# Reading the interface of a minibinder on a four-helix bundle

The surface this binder covers is mostly helical, mixing hydrophobic and charged side chains, with a short loop alongside. It belongs to a four-helix bundle protein from unclassified Candidatus Melainabacteria, and its partner is an 81-residue minibinder. All structures and outcomes here are a model's predictions, plausible but untested by experiment.

Target sequence: MKQNLINKIYYELDMIRLLSKMSCFVIQNEAENIKQDDFQLIFEDIEKRCWQISEFVENIESHKT

Starting binder: SQIAKLAVEIFKSLAKKSNNGDFVYKAGFMAINIIEEDSDDPEELVEIVRKLMREAIKKNIKKTKDPEDKKRYKKLLKELD

In silico complex, binder last:
Amino acid sequence: MKQNLINKIYYELDMIRLLSKMSCFVIQNEAENIKQDDFQLIFEDIEKRCWQISEFVENIESHKT
Amino acid sequence: SQIAKLAVEIFKSLAKKSNNGDFVYKAGFMAINIIEEDSDDPEELVEIVRKLMREAIKKNIKKTKDPEDKKRYKKLLKELD
């Protein structure tokens, strides 16, 4: 139960890391024809995953008490 | 290789949501680079990404109202063949 939540946290951290790496690649290799909306998609996904991690942490903490 | 599979999942999600064929093309090749770096046998996952790239670029060819974007996306689609 606790380990399953920890594994989910690591999964979301890996997804955030890959989204960030993809953003860096896009910035470094081409600014032409890449628009604000494209980065908005990436950052919205990152934000959602950050919120999911917070929820998993809260669930771990409530099971401790 | 779990990281390679995650790269496919991320790209699939971005390609579905994006209305920009140039972004799909570049993001797809970044996903391929991650797969090739992480996997000893990348061929299956790379082909999945290439297929998703073609589908998403075709979608954006149909959706775009800008004739210059349409022309450029068709060229990108040919480069994936």
């Amino acid at each position: 139960m606790k380990q399953n939540l920890i594994n989910k946290i690591y999964y979301e951290l890996d997804m955030i890391r890959l989204l960030s790496k993809m953003s860096c690649f896009v910035i470094q290799n081409e600014a032409e024809n890449i628009k604000q909306d494209d980065f908005q998609l990436i950052f919205e996904d990152i934000e959602k995953r950050c919120w999911q991690i917070s929820e998993f942490v809260e669930n771990i903490e409530s099971h401790k008490t | 290789s779990q990281i390679a599979k995650l790269a496919v999942e991320i790209f699939k999600s971005l390609a579905k949501k994006s209305n920009n064929g140039d972004f799909v093309y570049k993001a797809g090749f970044m996903a391929i680079n991650i797969i090739e770096e992480d996997s000893d046998d990348p061929e299956e996952l790379v082909e999945i990404v290439r297929k998703l790239m073609r589908e998403a670029i075709k979608k954006n060819i149909k959706k775009t109202k800008d004739p210059e974007d349409k022309k450029r996306y068709k060229k990108l689609l040919k480069e994936l063949d």

Each round edits the reference, meaning the best design so far, and is judged against it. The starting binder is the first reference.

## Helix 2 and the target's loop

Should the F23L variant be considered a downgrade from the reference?

Yes, a predicted downgrade. Binder F23, on helix 2, rests against target I34, D38 and I42. The leucine variant cannot be reliably placed on the target, which suggests that a smaller hydrophobic side chain fills this space less well than the ring.

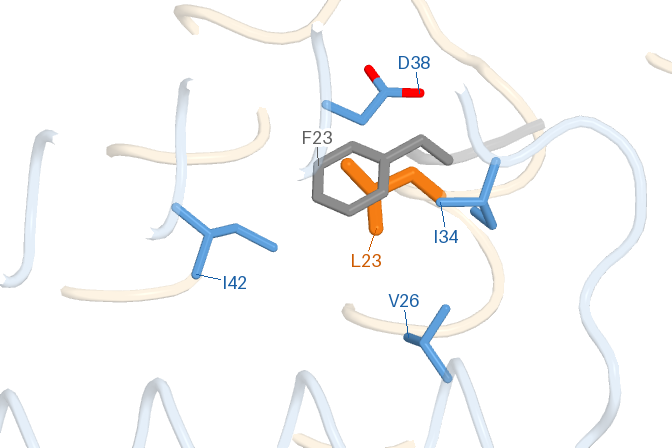
F23L beside target V26, I34, D38 and I42, with the old side chain gray, the new one orange and target residues blue. These views use one predicted model apiece and draw its polar contacts as dashes; some don't hold up in repeat predictions, and the text doesn't count them.

Suppose someone swaps in D22P. Is that an upgrade for binding?

No, it is modelled as a downgrade. Binder D22, near the start of helix 2, touches N33 in the target's loop. No dependable structure emerges with proline, which removes the charge and may constrain the backbone unfavorably.

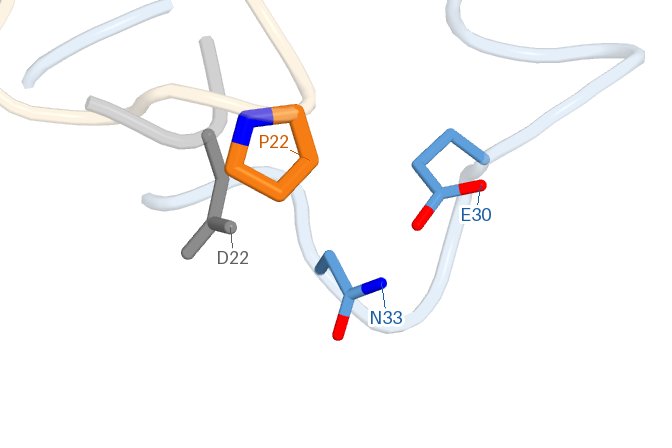
D22P near target E30 and N33.

## Along helices 1 and 2

What happens to affinity when E9Y and D22S are introduced together?

Predicted affinity falls. In the reference, binder E9 on helix 1 hydrogen-bonds to target Y11, and binder D22 meets target N33. Both edits remove a carboxylate, but the variant's contacts are uncertain and the loss cannot be assigned to either one.

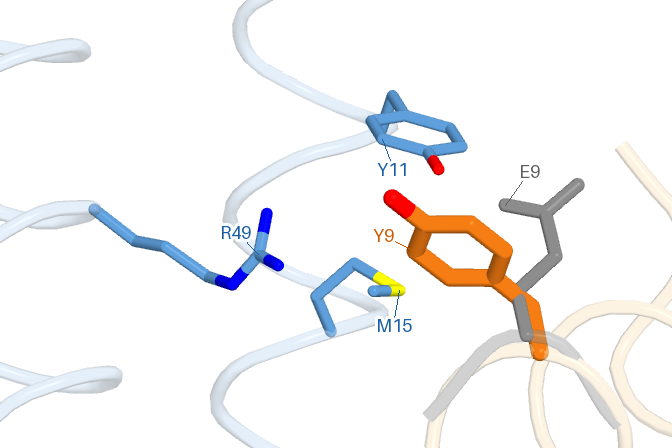
E9Y with target Y11, M15 and R49.

What does I10R do to affinity for the target?

It lowers computed affinity sharply. Binder I10, on helix 1, sits among target M15, L18 and L19. The variant has no trustworthy placement, but a long, charged side chain is probably a poor match for this hydrophobic patch.

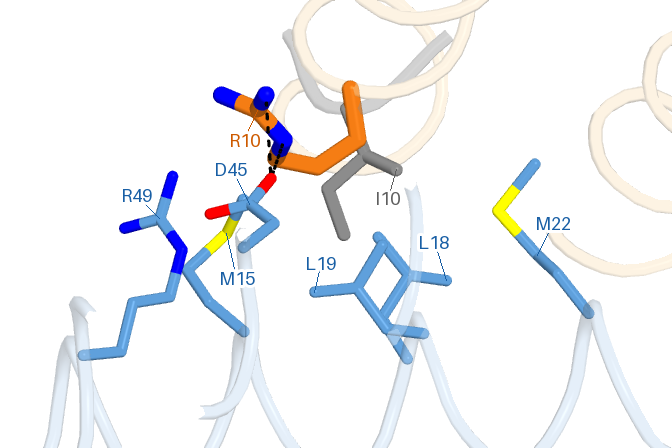
I10R among target M15, L18, L19, M22, D45 and R49.

Does the D22E variant bind more tightly or more loosely than the reference?

More loosely, the model predicts. Glutamate keeps the charge next to target N33 and adds one methylene. Its contacts are unresolved, but negative charge alone seems insufficient here.

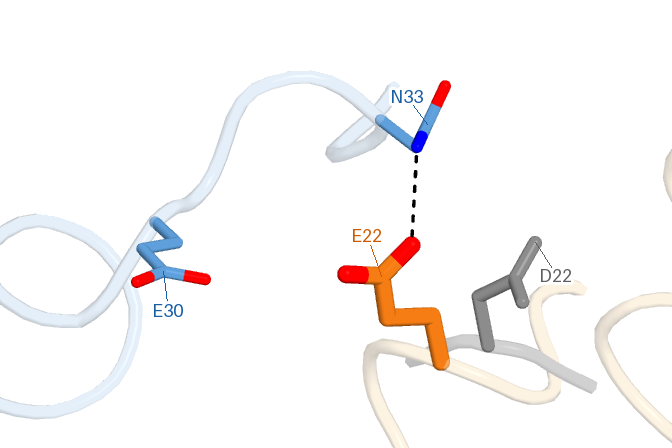
D22E near target E30 and N33.

## Helix 4 and the helical face

Should R72E be prioritized when choosing which binders to make?

No, binding is expected to fall. Binder R72, on helix 4, only grazes target N33, and the variant yields no reliable complex. So faint a contact does not explain the cost of reversing the charge.

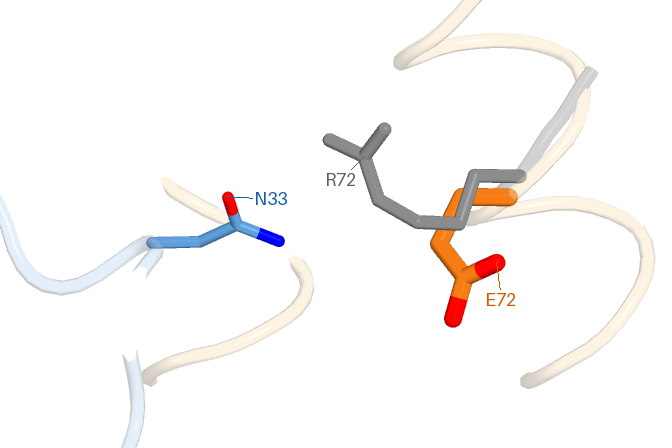
R72E beside target N33.

Does combining M30L with R72E count as a downgrade?

Yes, a computed downgrade. Binder M30, on helix 2, lies across target K21, M22 and F25, and where the branched leucine would sit is unclear. Since R72E loses on its own, this round says little about leucine.

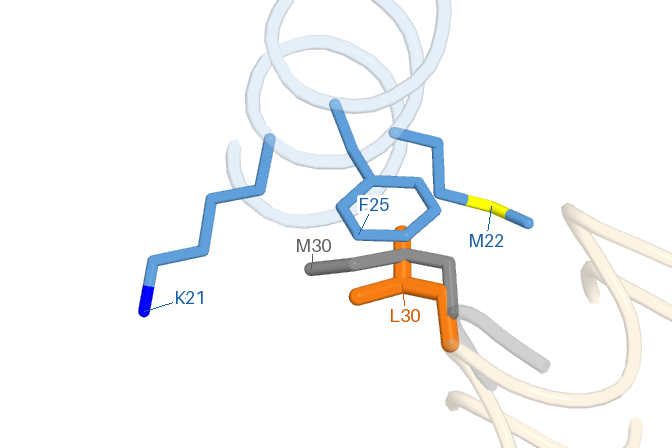
M30L with target K21, M22 and F25.

Suppose L14F is swapped in. Would binding improve?

No, the prediction is a downgrade. Binder L14, on helix 1, fits against target M22 and I42. Phenylalanine is also hydrophobic, but its rigid ring may be too bulky, although there is no firm structure to confirm this.

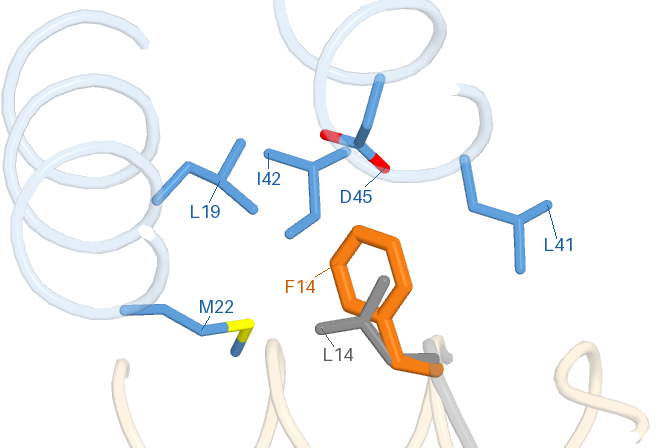
L14F among target L19, M22, L41, I42 and D45.

What happens to affinity when the binder receives S13N and R72Q?

Modelled affinity falls. Binder S13, on helix 1, just brushes target D45, as binder R72 does target N33. With two amides introduced at once and no settled placement, the contacts leave this loss unexplained.

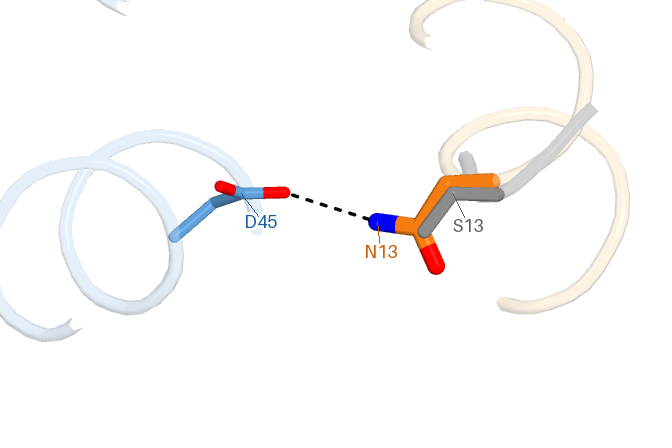
S13N beside target D45.

What does E9N do to affinity?

It lowers predicted affinity. Asparagine is shorter than glutamate and neutral, so it may fail to keep the hydrogen bond to target Y11. The model cannot position this variant with any certainty, and the starting binder remains the reference.

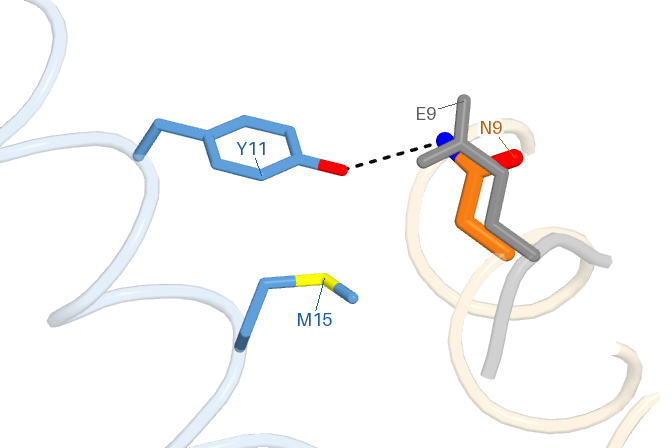
E9N with target Y11 and M15.

## Around target F25 and the adjoining loop

Does the K26W variant hold the target more tightly or more loosely than the reference does?

Far more tightly, by prediction. Binder K26, on helix 2, touches target I34, whereas tryptophan spreads over target F25, N29 and A31. Its broad ring plausibly buries surface that a slender lysine leaves exposed.

Elsewhere, binder R72 settles against target N33. Binder M30 loses its contact with target K21, binder E37 loses its salt bridge to that lysine, and binder I34 leaves target L18. K26W is carried into the new reference.

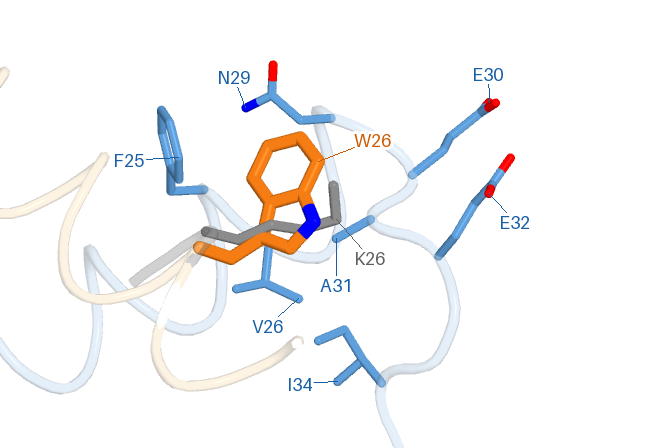
K26W with target F25, V26, N29, A31 and I34.

Does D22K deserve priority among binders to make?

No, predicted binding falls. Lysine keeps the contact with target N33, adds a hydrogen bond to it and reaches target E30. Binder F23 and W26 also gain target V26, and binder E9 gains target M15. However, binder I10, W26 and R72 lose target L18, A31 and N33, respectively. Added contacts need not mean a better design, and D22 stays.

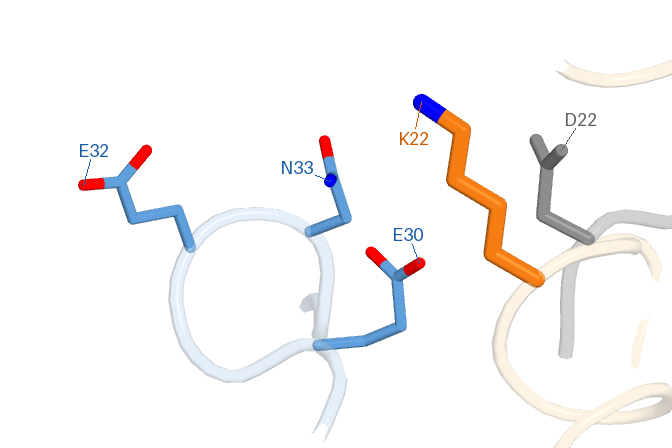
D22K near target E30, E32 and N33.

Should the variant with A27L and F29I be considered a downgrade?

No, a predicted upgrade. On helix 2, binder A27 touches target M22, and leucine extends that contact to target V26. At binder position 29, isoleucine meets target F25 as phenylalanine does. Fuller hydrophobic packing is a plausible cause, but neither edit is tested alone.

Binder F23 also gains target V26, while binder D22 comes up against the like-charged target E30. Binder L6, W26 and R72 lose target D14, A31 and N33, respectively. Both edits join the reference.

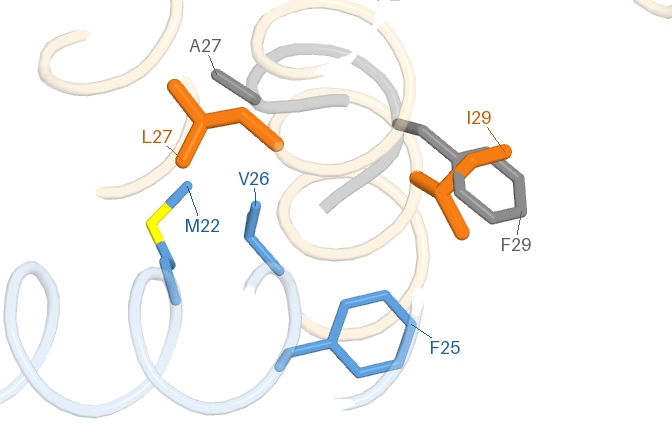
A27L and F29I with target M22, F25 and V26.

Suppose someone swaps in W26N. Is that an upgrade?

No, a modelled downgrade. Binder W26 now covers target F25, V26, N29 and E30, of which asparagine keeps only V26. Binder L6 regains target D14, but the small polar side chain apparently leaves too much surface uncovered.

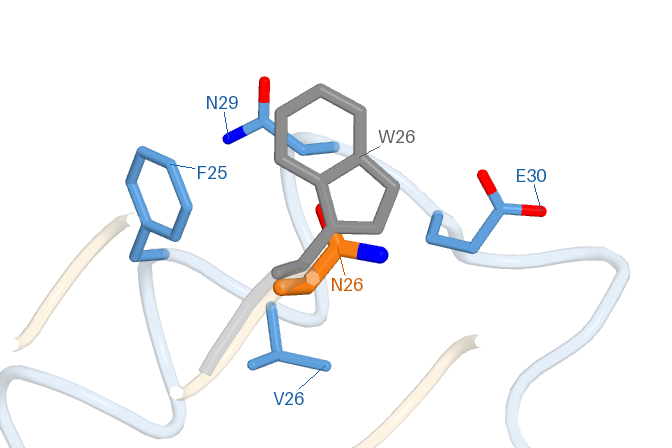
W26N with target F25, V26, N29 and E30.

What happens to affinity when W26R is introduced?

Computed affinity falls. Arginine touches target V26 and forms a salt bridge with target E30, and binder L6 again picks up target D14. As with asparagine, contact with target F25 and N29 disappears, suggesting that the ring's coverage is worth more than a charge pair. W26 stays.

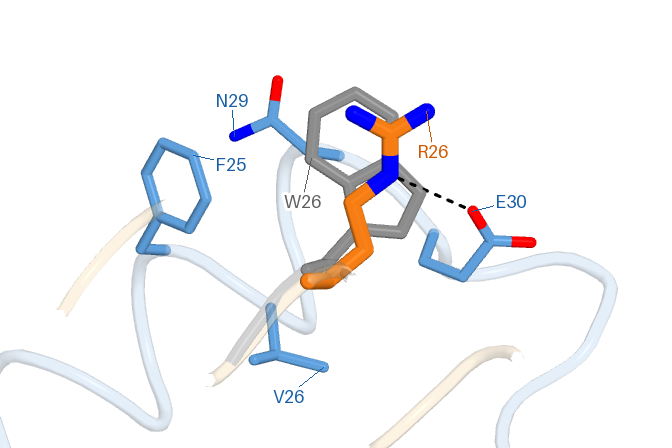
W26R with target F25, V26, N29 and E30.

## From the target's methionines to its loop

What does M30A do to affinity for the target?

It raises predicted affinity. Alanine keeps methionine's contacts with target M22 and F25 and gives up target K21. Helix 1's contacts shift too: binder L14 gains target L19 and I42, binder I3 gains target D14, and binder I3, L6 and I10 all leave target L18. The smaller side chain may let the helices seat more comfortably. M30A is carried forward.

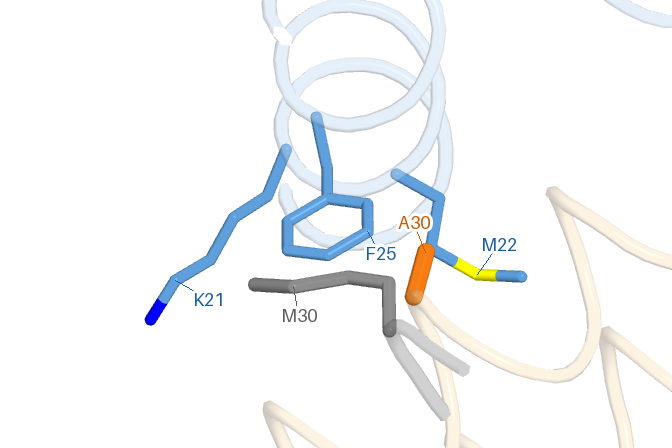
M30A with target K21, M22 and F25.

Does the I10Y variant bind more tightly or more loosely than the reference?

Far more loosely, according to the model. Binder I10 nestles against target M15, L19 and M22. Tyrosine loses target M22, adds target L18, D45 and R49, and hydrogen-bonds to D45 and the backbone of M15. Target L41 meanwhile trades binder F23 for binder K17. These contacts do not readily explain so large a loss, but together with I10R it suggests that the site prefers a compact, nonpolar side chain.

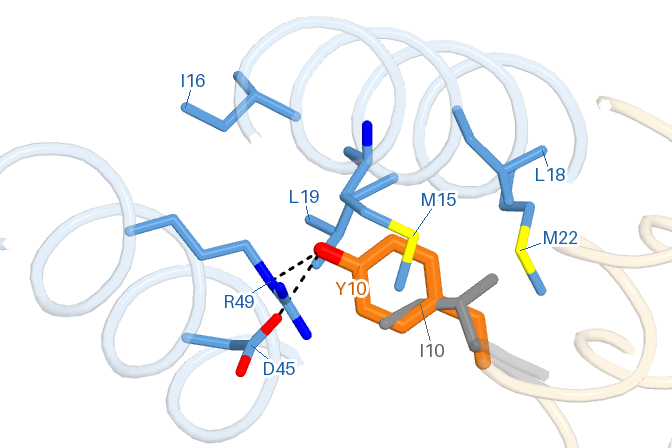
I10Y among target M15, L18, L19, M22, D45 and R49.

Should D22R be prioritized for making?

No, binding is predicted to fall. Arginine retains the contact with target N33, hydrogen-bonds to it and forms a salt bridge with target E30. Binder I3, L6 and I10 return to target L18, while binder I3, E9 and L14 lose target D14, M15 and L19, respectively. Every replacement of D22 appears in a losing variant, so aspartate may help by stabilizing the start of helix 2.

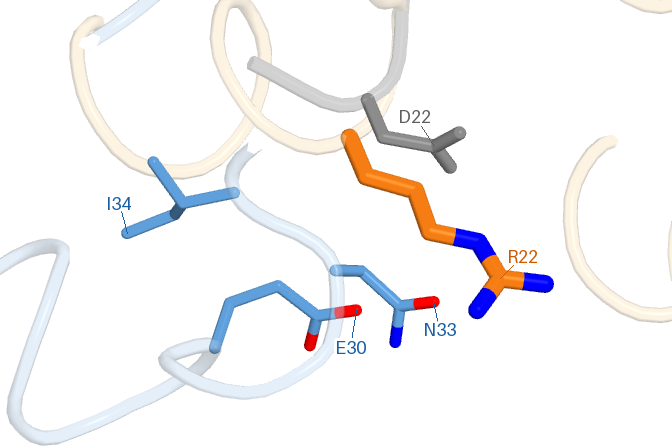
D22R near target E30, N33 and I34.

## The whole interface

The best design carries K26W, A27L, F29I and M30A, and is predicted to bind far better than the start, with a confidently modelled interface.

Final binder: SQIAKLAVEIFKSLAKKSNNGDFVYWLGIAAINIIEEDSDDPEELVEIVRKLMREAIKKNIKKTKDPEDKKRYKKLLKELD

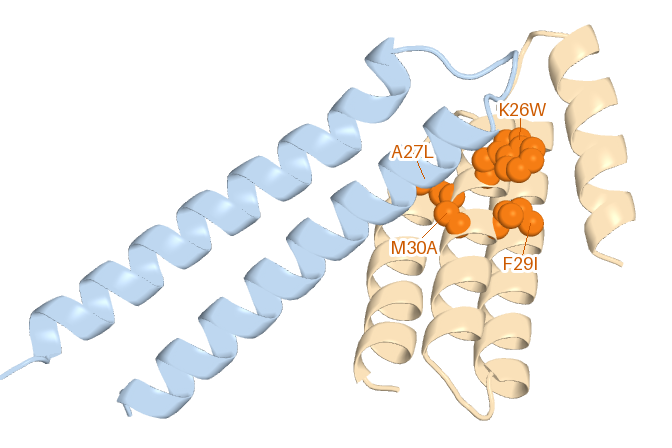
The final complex, with the target pale blue, the binder pale orange and side chains that differ from the start as orange spheres.

The predictions favor a hydrophobic face on binder helix 2 with carefully matched sizes. Tryptophan at 26 covers target F25, V26, N29, A31 and I34, and phenylalanine at 23 sits among target V26, I34, D38, F39, L41 and I42. Leucine at 27 and isoleucine at 29 are favored as a pair, with a small alanine at 30 facing target M22 and F25.

On helix 1, they favor aliphatic side chains at 10 and 14, and glutamate at 9 for its hydrogen bond to target Y11. Binder D22 and R72 are best kept beside target N33. Binder N20 hydrogen-bonds to target N33 and D38, and binder K17 and E37 form salt bridges with target D45 and K21, respectively, though no round tests these positions.

Above all, the predictions argue against large side chains with polar or charged ends at binder position 10. They also disfavor giving up the rings at 23 and 26, adding one at 14, and replacing D22, even for a new hydrogen bond or salt bridge.